# Reshaping a minibinder for a SnoaL-like domain-containing protein

Our target is a SnoaL-like domain-containing protein from Actinomycetes.

Target sequence: MALRAYMAGMDSRYPERTLDLLEPDFRFLIALPGREVTGKSREDFAAYIAGRNPVDRAHEILRHSRDGDVETVYGVVTEGGRYTGSFLSAAVISPGGLLARYQSFFTTSFELVDWARPDDRSRV

Starting minibinder: SRRRRFVRQVRRYYRRFRAAVDAGDTAEAARIGEEFRDFDYAAGVNLADFSEEDAAFIYRVRYEIILHLIRYARAQQ

In silico complex, binder last:
């Protein structure tokens, strides 16, 4: 699943390595509270990465589907293990398995699906 | 003062990075760039906590270094 690899790359210590998962003319919209970030190339996405705070961020995928060449995911975001919000992302996957187009929405004020962090369960 | 120490370290990394780039030593610039990325991650700062001037500087350094790392990696293929 291409979006799972994308999220793992973006959650890693070196998110710029995620650029290898993208088409050269990767087109994207990232909607965040109060602003949108858009671009039409890997380089535009590198500029977005440069503006992100380097934190222990994790995208926890709770639901996923694929319809043809479109992958869709819903999940939650944690920072340092603490819930910060929920997200919905969709991507068009190229014949070569790279992300060609990407759209995401993030909010701090709504959860579509009930979530219990694995760390909050009694597991050691 | 933690923010001031961070900006001072970013400036030191950038000076080393620029010196390597200006000397044409793309491998050394990449090594310095990776050291900086590790330092930046470990510091865990929030750009919103900085003045507009300092935040813009940090952003510019990150962007230049990220682009160099990408270009260097591709040139090795």
């Amino acid at each position: 699943m291409a979006l799972r690899a994308y999220m793992a790359g973006m959650d890693s210590r070196y998110p710029e390595r995620t650029l290898d998962l993208l088409e050269p003319d990767f087109r994207f919209l990232i909607a965040l509270p109060g602003r949108e970030v858009t671009g039409k190339s890997r380089e535009d996405f590198a500029a977005y990465i440069a503006g992100r705070n380097p934190v222990d961020r994790a995208h926890e995928i709770l639901r996923h589907s694929r319809d043809g060449d479109v992958e869709t995911v819903y999940g939650v975001v944690t920072e340092g293990g603490r819930y910060t919000g929920s997200f919905l992302s969709a991507a068009v996957i190229s014949p070569g398995g790279l992300l060609a187009r990407y759209q995401s929405f993030f909010t701090t004020s709504f959860e579509l699906v009930d979530w219990a962090r694995p760390d909050d369960r009694s597991r050691v | 003062s933690r923010r001031r120490r961070f900006v001072r370290q970013v400036r030191r990394y950038y000076r080393r990075f620029r010196a390597a780039v200006d000397a044409g030593d793309t491998a050394e610039a990449a090594r310095i760039g990776e050291e900086f990325r590790d330092f930046d991650y470990a510091a865990g700062v929030n750009l919103a906590d900085f003045s507009e001037e300092d935040a813009a500087f940090i952003y510019r350094v990150r962007y230049e270094i990220i682009l160099h790392l990408i270009r260097y990696a591709r040139a090795q293929q």

Every structure and every effect on binding described here is a computer prediction, not a measurement.

## The third helix and positions beyond the interface

We begin with p.Arg62Val, in the binder's third helix. Arg62 rests against the target's Ala50 and hydrogen-bonds to the target backbone at Ala50 and Arg52. The mutant ranks worse, and no reliable bound structure emerges. Valine is short and has no side-chain hydrogen-bond donor, so the likely cost is the loss of those bonds.

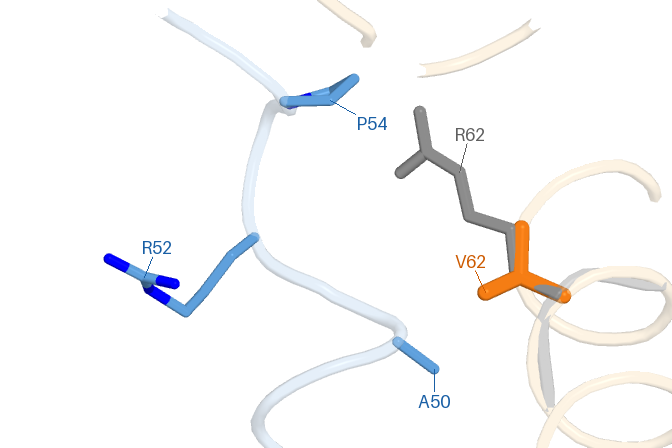
Binder mutation p.Arg62Val, overlaid on the earlier pose, with the old side chain in gray, the new one in orange and target Ala50, Arg52 and Pro54 in blue. In every panel, a dashed line is a polar contact in that particular model; only those that persist from model to model count as bonds in the text.

Now take p.Arg16Gln. The binder's Arg16 sits in the first helix and makes no consistent contact with the target. The ranking is essentially unchanged, and the mutant's placement is uncertain. The starting design remains the current lead.

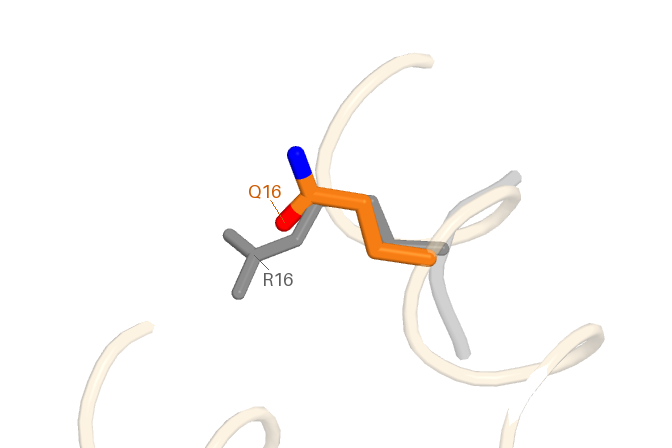
Binder mutation p.Arg16Gln, with no target residue near enough to draw.

With p.Arg60Asn we replace a third-helix arginine that also has no lasting contact with the target. This one ranks about level with the current lead, without a dependable bound model. Presumably a side chain can sit on a binding helix and still contribute little. Arg60 stays.

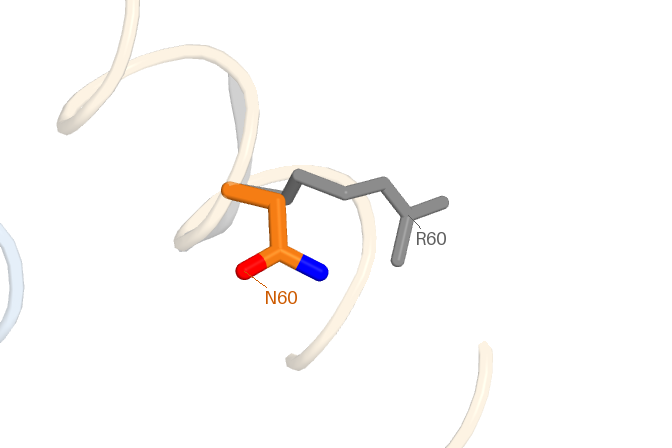
Binder mutation p.Arg60Asn, with no target residue in drawing range.

What about p.Arg62Ile? We again replace the arginine that bonds to the backbone of target Ala50 and Arg52, now with a somewhat larger hydrophobic residue. The mutation is expected to hurt, and the binding geometry is unresolved. Valine and isoleucine together suggest that this position needs arginine's reach and hydrogen-bonding tip.

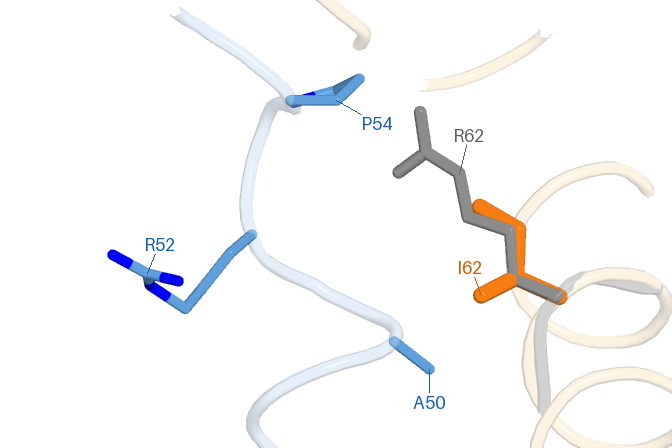
Binder mutation p.Arg62Ile, overlaid on the earlier pose beside target Ala50, Arg52 and Pro54.

Next comes a pair in the third helix, p.Tyr59Phe + p.Ile70Lys. The binder's Tyr59 lies against target Ala50 and Gly51 and hydrogen-bonds to the backbone of target Ala47, while its Ile70 touches target Leu19. The mutant ranks better and becomes the current lead, so both mutations carry forward.

Phe59 gives up the hydrogen bond but covers target Ala47, Ala50 and Gly51. Lys70 keeps the contact with target Leu19 and also meets Asp20, forming a salt bridge. Elsewhere, binder Tyr41 picks up target Val55, and binder Ile66 picks up target Ile49. The charge pair or the extra packing could explain the gain, but we cannot credit either mutation alone.

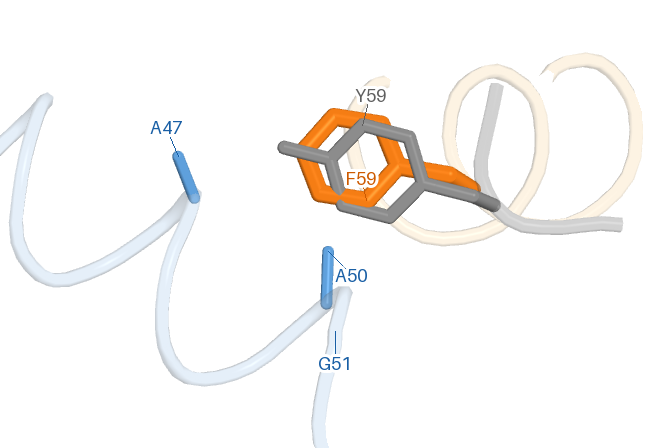
Binder mutation p.Tyr59Phe beside target Ala47, Ala50 and Gly51.

## The nonpolar contacts and their surroundings

Consider p.Ile66Leu. The binder's Ile66, in the third helix, nestles against target Glu16, Ile49 and Ala50. Swapping it for its isomer ranks worse. We have no trustworthy view of the new contacts, but since size and hydrophobicity hardly change, the position of the branch probably matters.

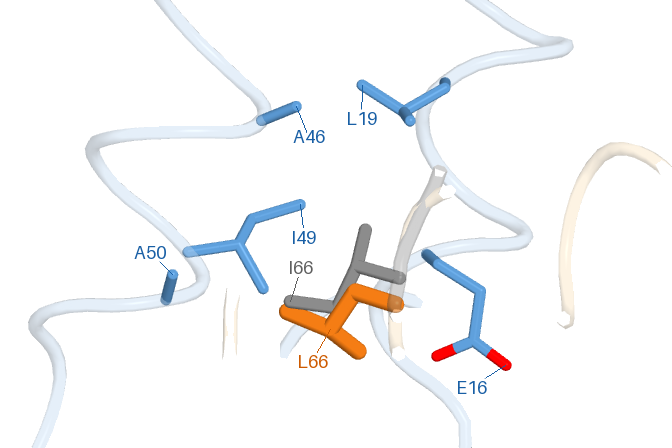
Binder mutation p.Ile66Leu among target Glu16, Leu19, Ala46, Ile49 and Ala50.

Over in the second helix, p.Tyr41Gly removes a ring that touches the target's loop residues Arg13, Pro54, Val55 and Asp56 in the current lead. This is expected to hurt badly, and the complex cannot be modelled with confidence. Glycine leaves nothing to cover that surface, and its flexibility may also loosen the helix.

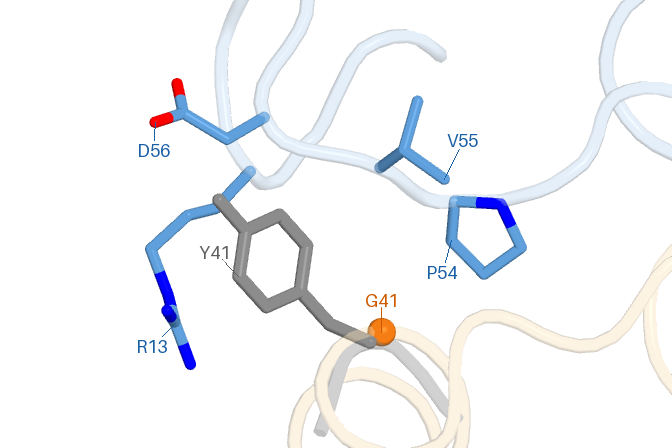
Binder mutation p.Tyr41Gly, overlaid on the earlier pose with target Arg13, Pro54, Val55 and Asp56.

Back in the third helix, we have p.Tyr63Ile. Tyr63 lies across target Ala46, Ala47 and Ala50 and hydrogen-bonds to the target backbone at Glu43. The mutant ranks far worse, with no convincing bound arrangement. Alanines make a low, open patch on a helix, and a flat ring plausibly covers it better than a short, branched side chain does.

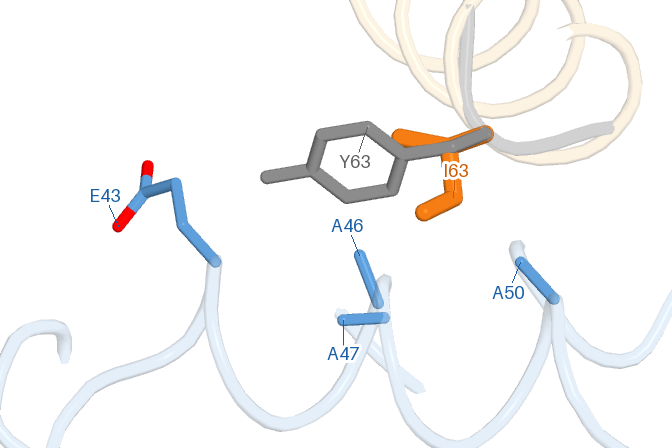
Binder mutation p.Tyr63Ile, overlaid on the earlier pose with target Glu43, Ala46, Ala47 and Ala50.

The mutation p.Ile66His puts a polar ring where the binder's isoleucine meets target Glu16, Ile49 and Ala50. The ranking falls steeply, and the new contacts are uncertain. Leucine changes only the shape, whereas histidine also brings nitrogens that are costly to bury without partners, which may explain the larger penalty.

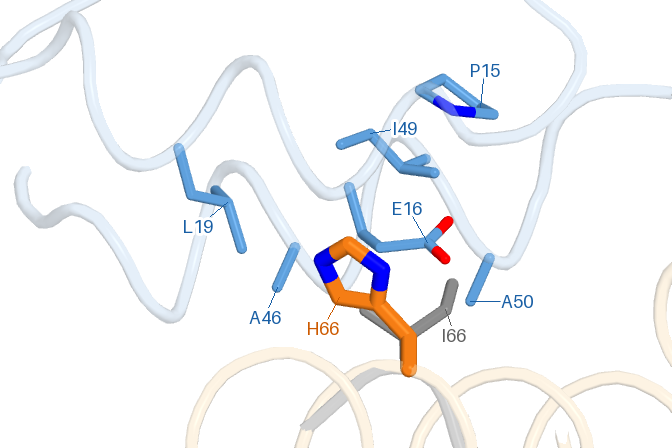
Binder mutation p.Ile66His, overlaid on the earlier pose with target Pro15, Glu16, Leu19, Ala46, Ile49 and Ala50.

Now look at p.Gly44Tyr, in the loop after the binder's second helix. Gly44 only grazes target Pro54. Adding the ring is expected to hurt, and we get no reliable placement. Perhaps the loop needs a backbone shape that glycine adopts easily, or perhaps tyrosine has too little room.

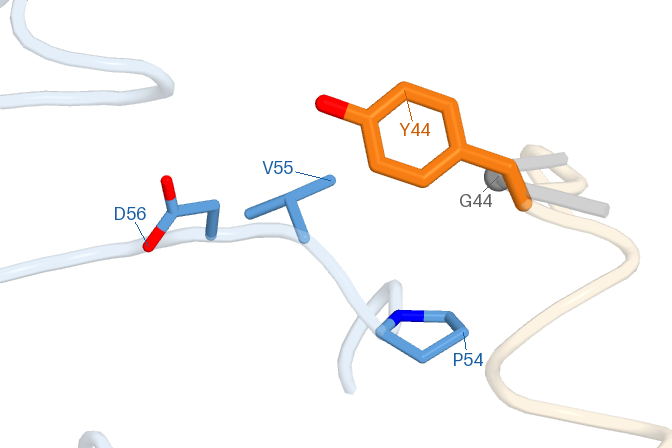
Binder mutation p.Gly44Tyr near target Pro54, Val55 and Asp56.

In p.Leu67Tyr, the ring goes into the third helix, where Leu67 just brushes target Ala46. This mutant ranks worse than the current lead. Crowding against the target's helix is possible, but without a dependable structure the contacts cannot tell us.

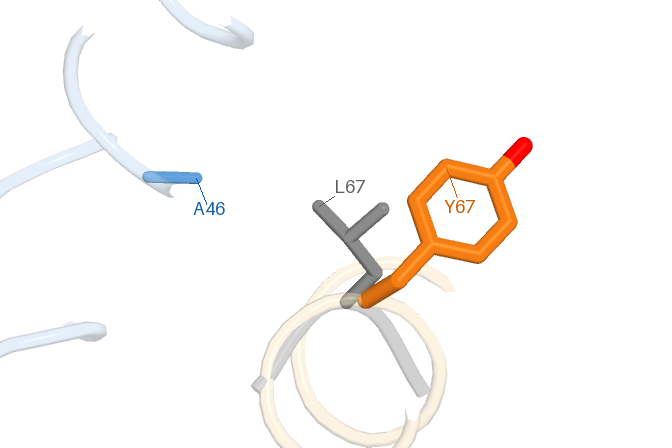
Binder mutation p.Leu67Tyr next to target Ala46.

Here is another pair, p.Arg37Trp + p.Tyr63Arg. In the binder's second helix, Arg37 leans on target Tyr14 and forms a salt bridge with target Glu16. Binder Tyr63, as we saw, covers the target's alanine patch and bonds to its backbone at Glu43. Together the mutations rank far worse and leave the binding mode unclear. Tryptophan cannot make the salt bridge, and arginine brings a charge to a nonpolar patch, so either or both could be responsible.

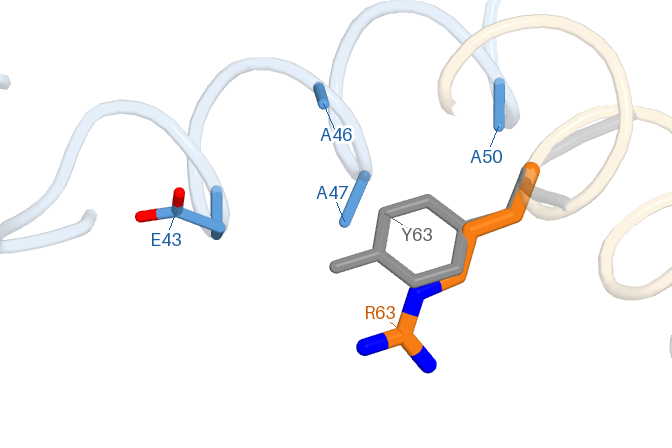
Binder mutation p.Tyr63Arg, overlaid on the earlier pose with target Glu43, Ala46, Ala47 and Ala50.

## The first two helices and the loop that follows

We return to p.Arg16Gln, this time in a binder carrying Phe59 and Lys70. Arg16 still has no regular partner on the target. Here the mutation is expected to help, and Gln16 joins the current lead.

The glutamine makes no consistent target contact either, so the interface does not explain the gain. Notice that the same mutation is neutral in the starting design. Its effect may depend on the rest of the sequence, or may partly reflect variation between predictions.

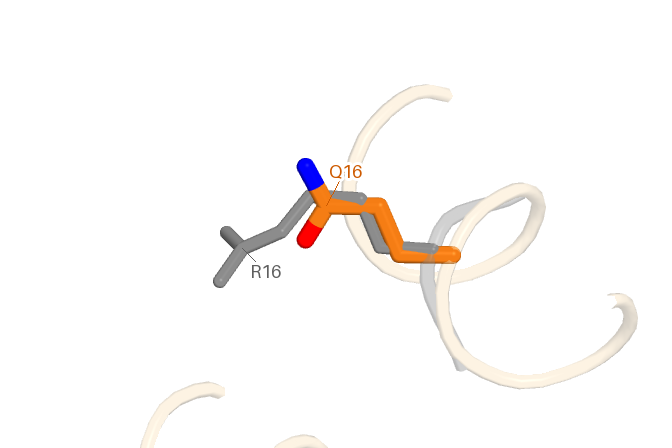
Binder mutation p.Arg16Gln, with no target residue close enough to show.

On this new background comes p.Tyr41Gly, with the binder's ring now resting on target Arg13 and Pro54. Once more the mutant ranks far worse and cannot be placed reliably. Seeing this in two backgrounds strengthens the inference that the ring's packing, the helix's stability or both are important.

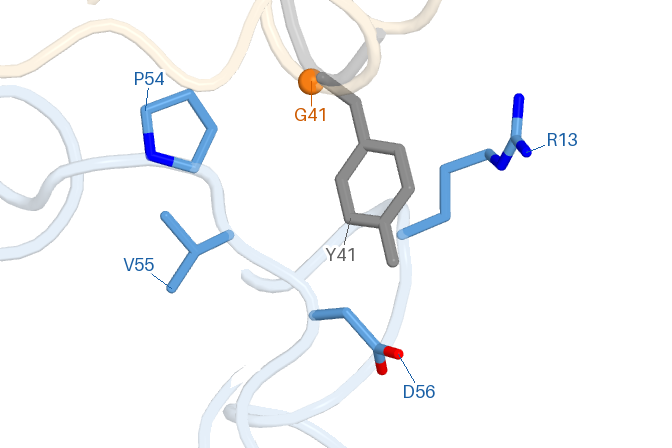
Binder mutation p.Tyr41Gly, superimposed on the earlier pose near target Arg13, Pro54, Val55 and Asp56.

Moving into the binder's loop, we reach p.Asn46His. Asn46 both touches and hydrogen-bonds to target Asn53. The predicted harm is large, and no clear bound structure results. Histidine can form hydrogen bonds too, but its ring is bulkier and positions them differently, so the fit may depend on the compact amide.

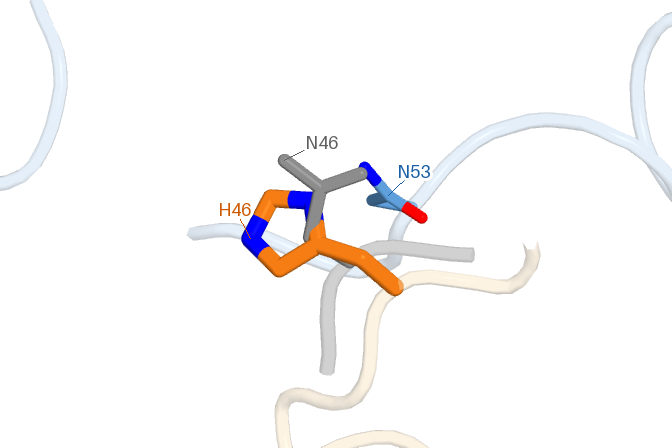
Binder mutation p.Asn46His beside target Asn53.

Next door is p.Leu47Tyr. The binder's Leu47 contacts target Gly51 and uses its own backbone to hydrogen-bond to target Asn53. The mutant ranks about the same, so the current lead keeps leucine.

Tyr47 preserves both interactions and adds a hydrogen bond to the backbone of target Ala50. Meanwhile, binder Arg62 loses its bonds to the target backbone at Ala50 and Arg52. It looks like an even trade, and it shows why we should check the neighbours whenever a new bond appears.

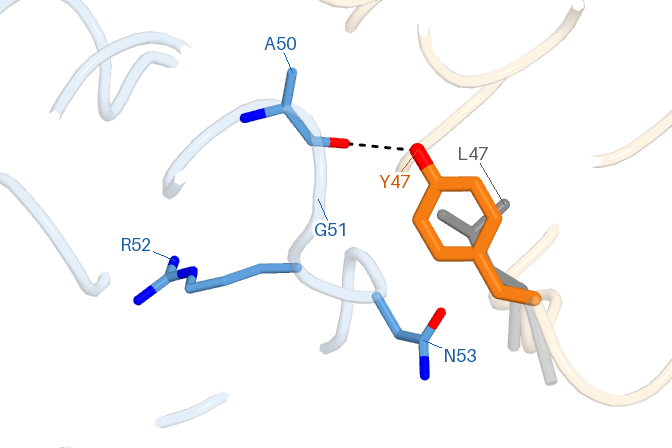
Binder mutation p.Leu47Tyr with target Ala50, Gly51, Arg52 and Asn53.

## Where the third helix meets the target's helices

We revisit p.Tyr63Ile. In the current lead, binder Tyr63 covers target Ala46, Ala47 and Ala50, but shows no hydrogen bond to Glu43. The mutation is again expected to hurt greatly, and its contacts remain unresolved. Because the penalty persists without that bond to lose, the ring's packing seems the likelier explanation.

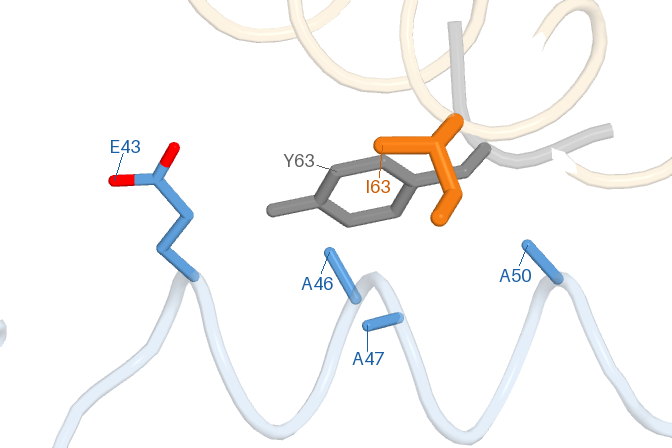
Binder mutation p.Tyr63Ile facing target Glu43, Ala46, Ala47 and Ala50.

Two turns along the helix is p.Lys70Phe. In the current lead, binder Lys70 touches target Leu19 and sits near the positive charge of target Arg42, and its earlier salt bridge to Asp20 is not seen. The mutant ranks far better and takes over as the current lead.

Phe70 lies against target Leu19, Asp20 and Arg42. Along the same helix, binder Ile66 gains target Ala46, and binder Leu67 now settles against target Glu43 and Ala46. The likely reading is that a neutral ring removes the repulsion, covers the leucine and the carbon portions of the charged side chains, and lets the helix seat more closely.

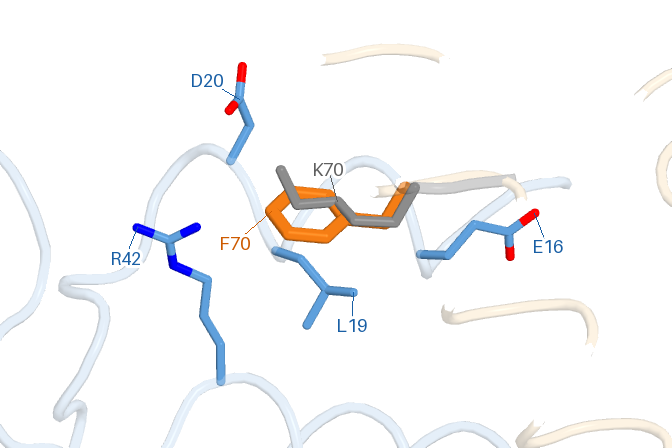
Binder mutation p.Lys70Phe among target Glu16, Leu19, Asp20 and Arg42.

## The interface as a whole

The best design overall is p.Arg16Gln + p.Tyr59Phe + p.Ile70Phe, with position 70 reached by way of lysine. It ranks far better than the start, and its interface is predicted with confidence.

Final minibinder: SRRRRFVRQVRRYYRQFRAAVDAGDTAEAARIGEEFRDFDYAAGVNLADFSEEDAAFIFRVRYEIILHLFRYARAQQ

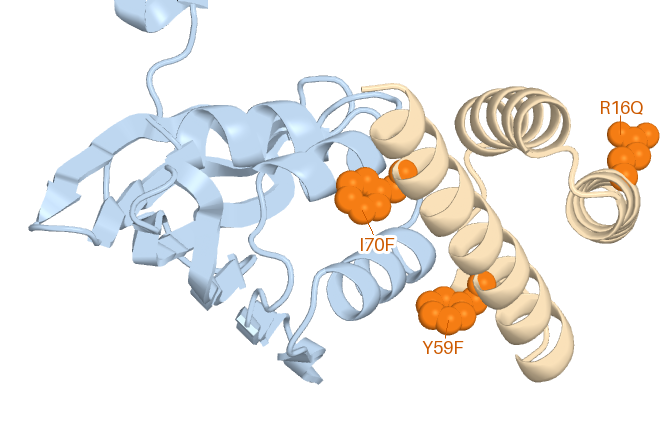
The whole final complex, with the target in pale blue, the binder in pale orange and the side chains that differ from the start as orange spheres.

So what does this target want from a binder? The predictions favor a third helix that lays aromatic rings, Phe59 and Tyr63, over the target's small residues Ala46, Ala47, Ala50 and Gly51. Beside them, they prefer isoleucine to leucine or histidine at binder position 66, and leucine to tyrosine at 67. At 70 they strongly favor phenylalanine over lysine, facing target Leu19, Asp20 and Arg42.

Around that core, the predictions favor well-placed polar groups: binder Arg62 reaching the target backbone at Ala50 and Arg52, and binder Asn46 pairing with target Asn53. Position 47 bonds through its backbone and accepts leucine or tyrosine. On the second helix, they favor keeping Tyr41 against target Arg13. The final model also has salt bridges from binder Arg37, Asp38 and Arg74 to target Glu16, Arg13 and Asp20, respectively, though no mutant tests any of these alone.

As for what to avoid, the predictions argue against branched hydrophobic residues at binder positions 62 and 63, glycine at 41, histidine at 46 or 66, and a positive charge at 70. They also disfavor tyrosine at 44 and 67, so a light contact need not mean that a larger side chain will do better.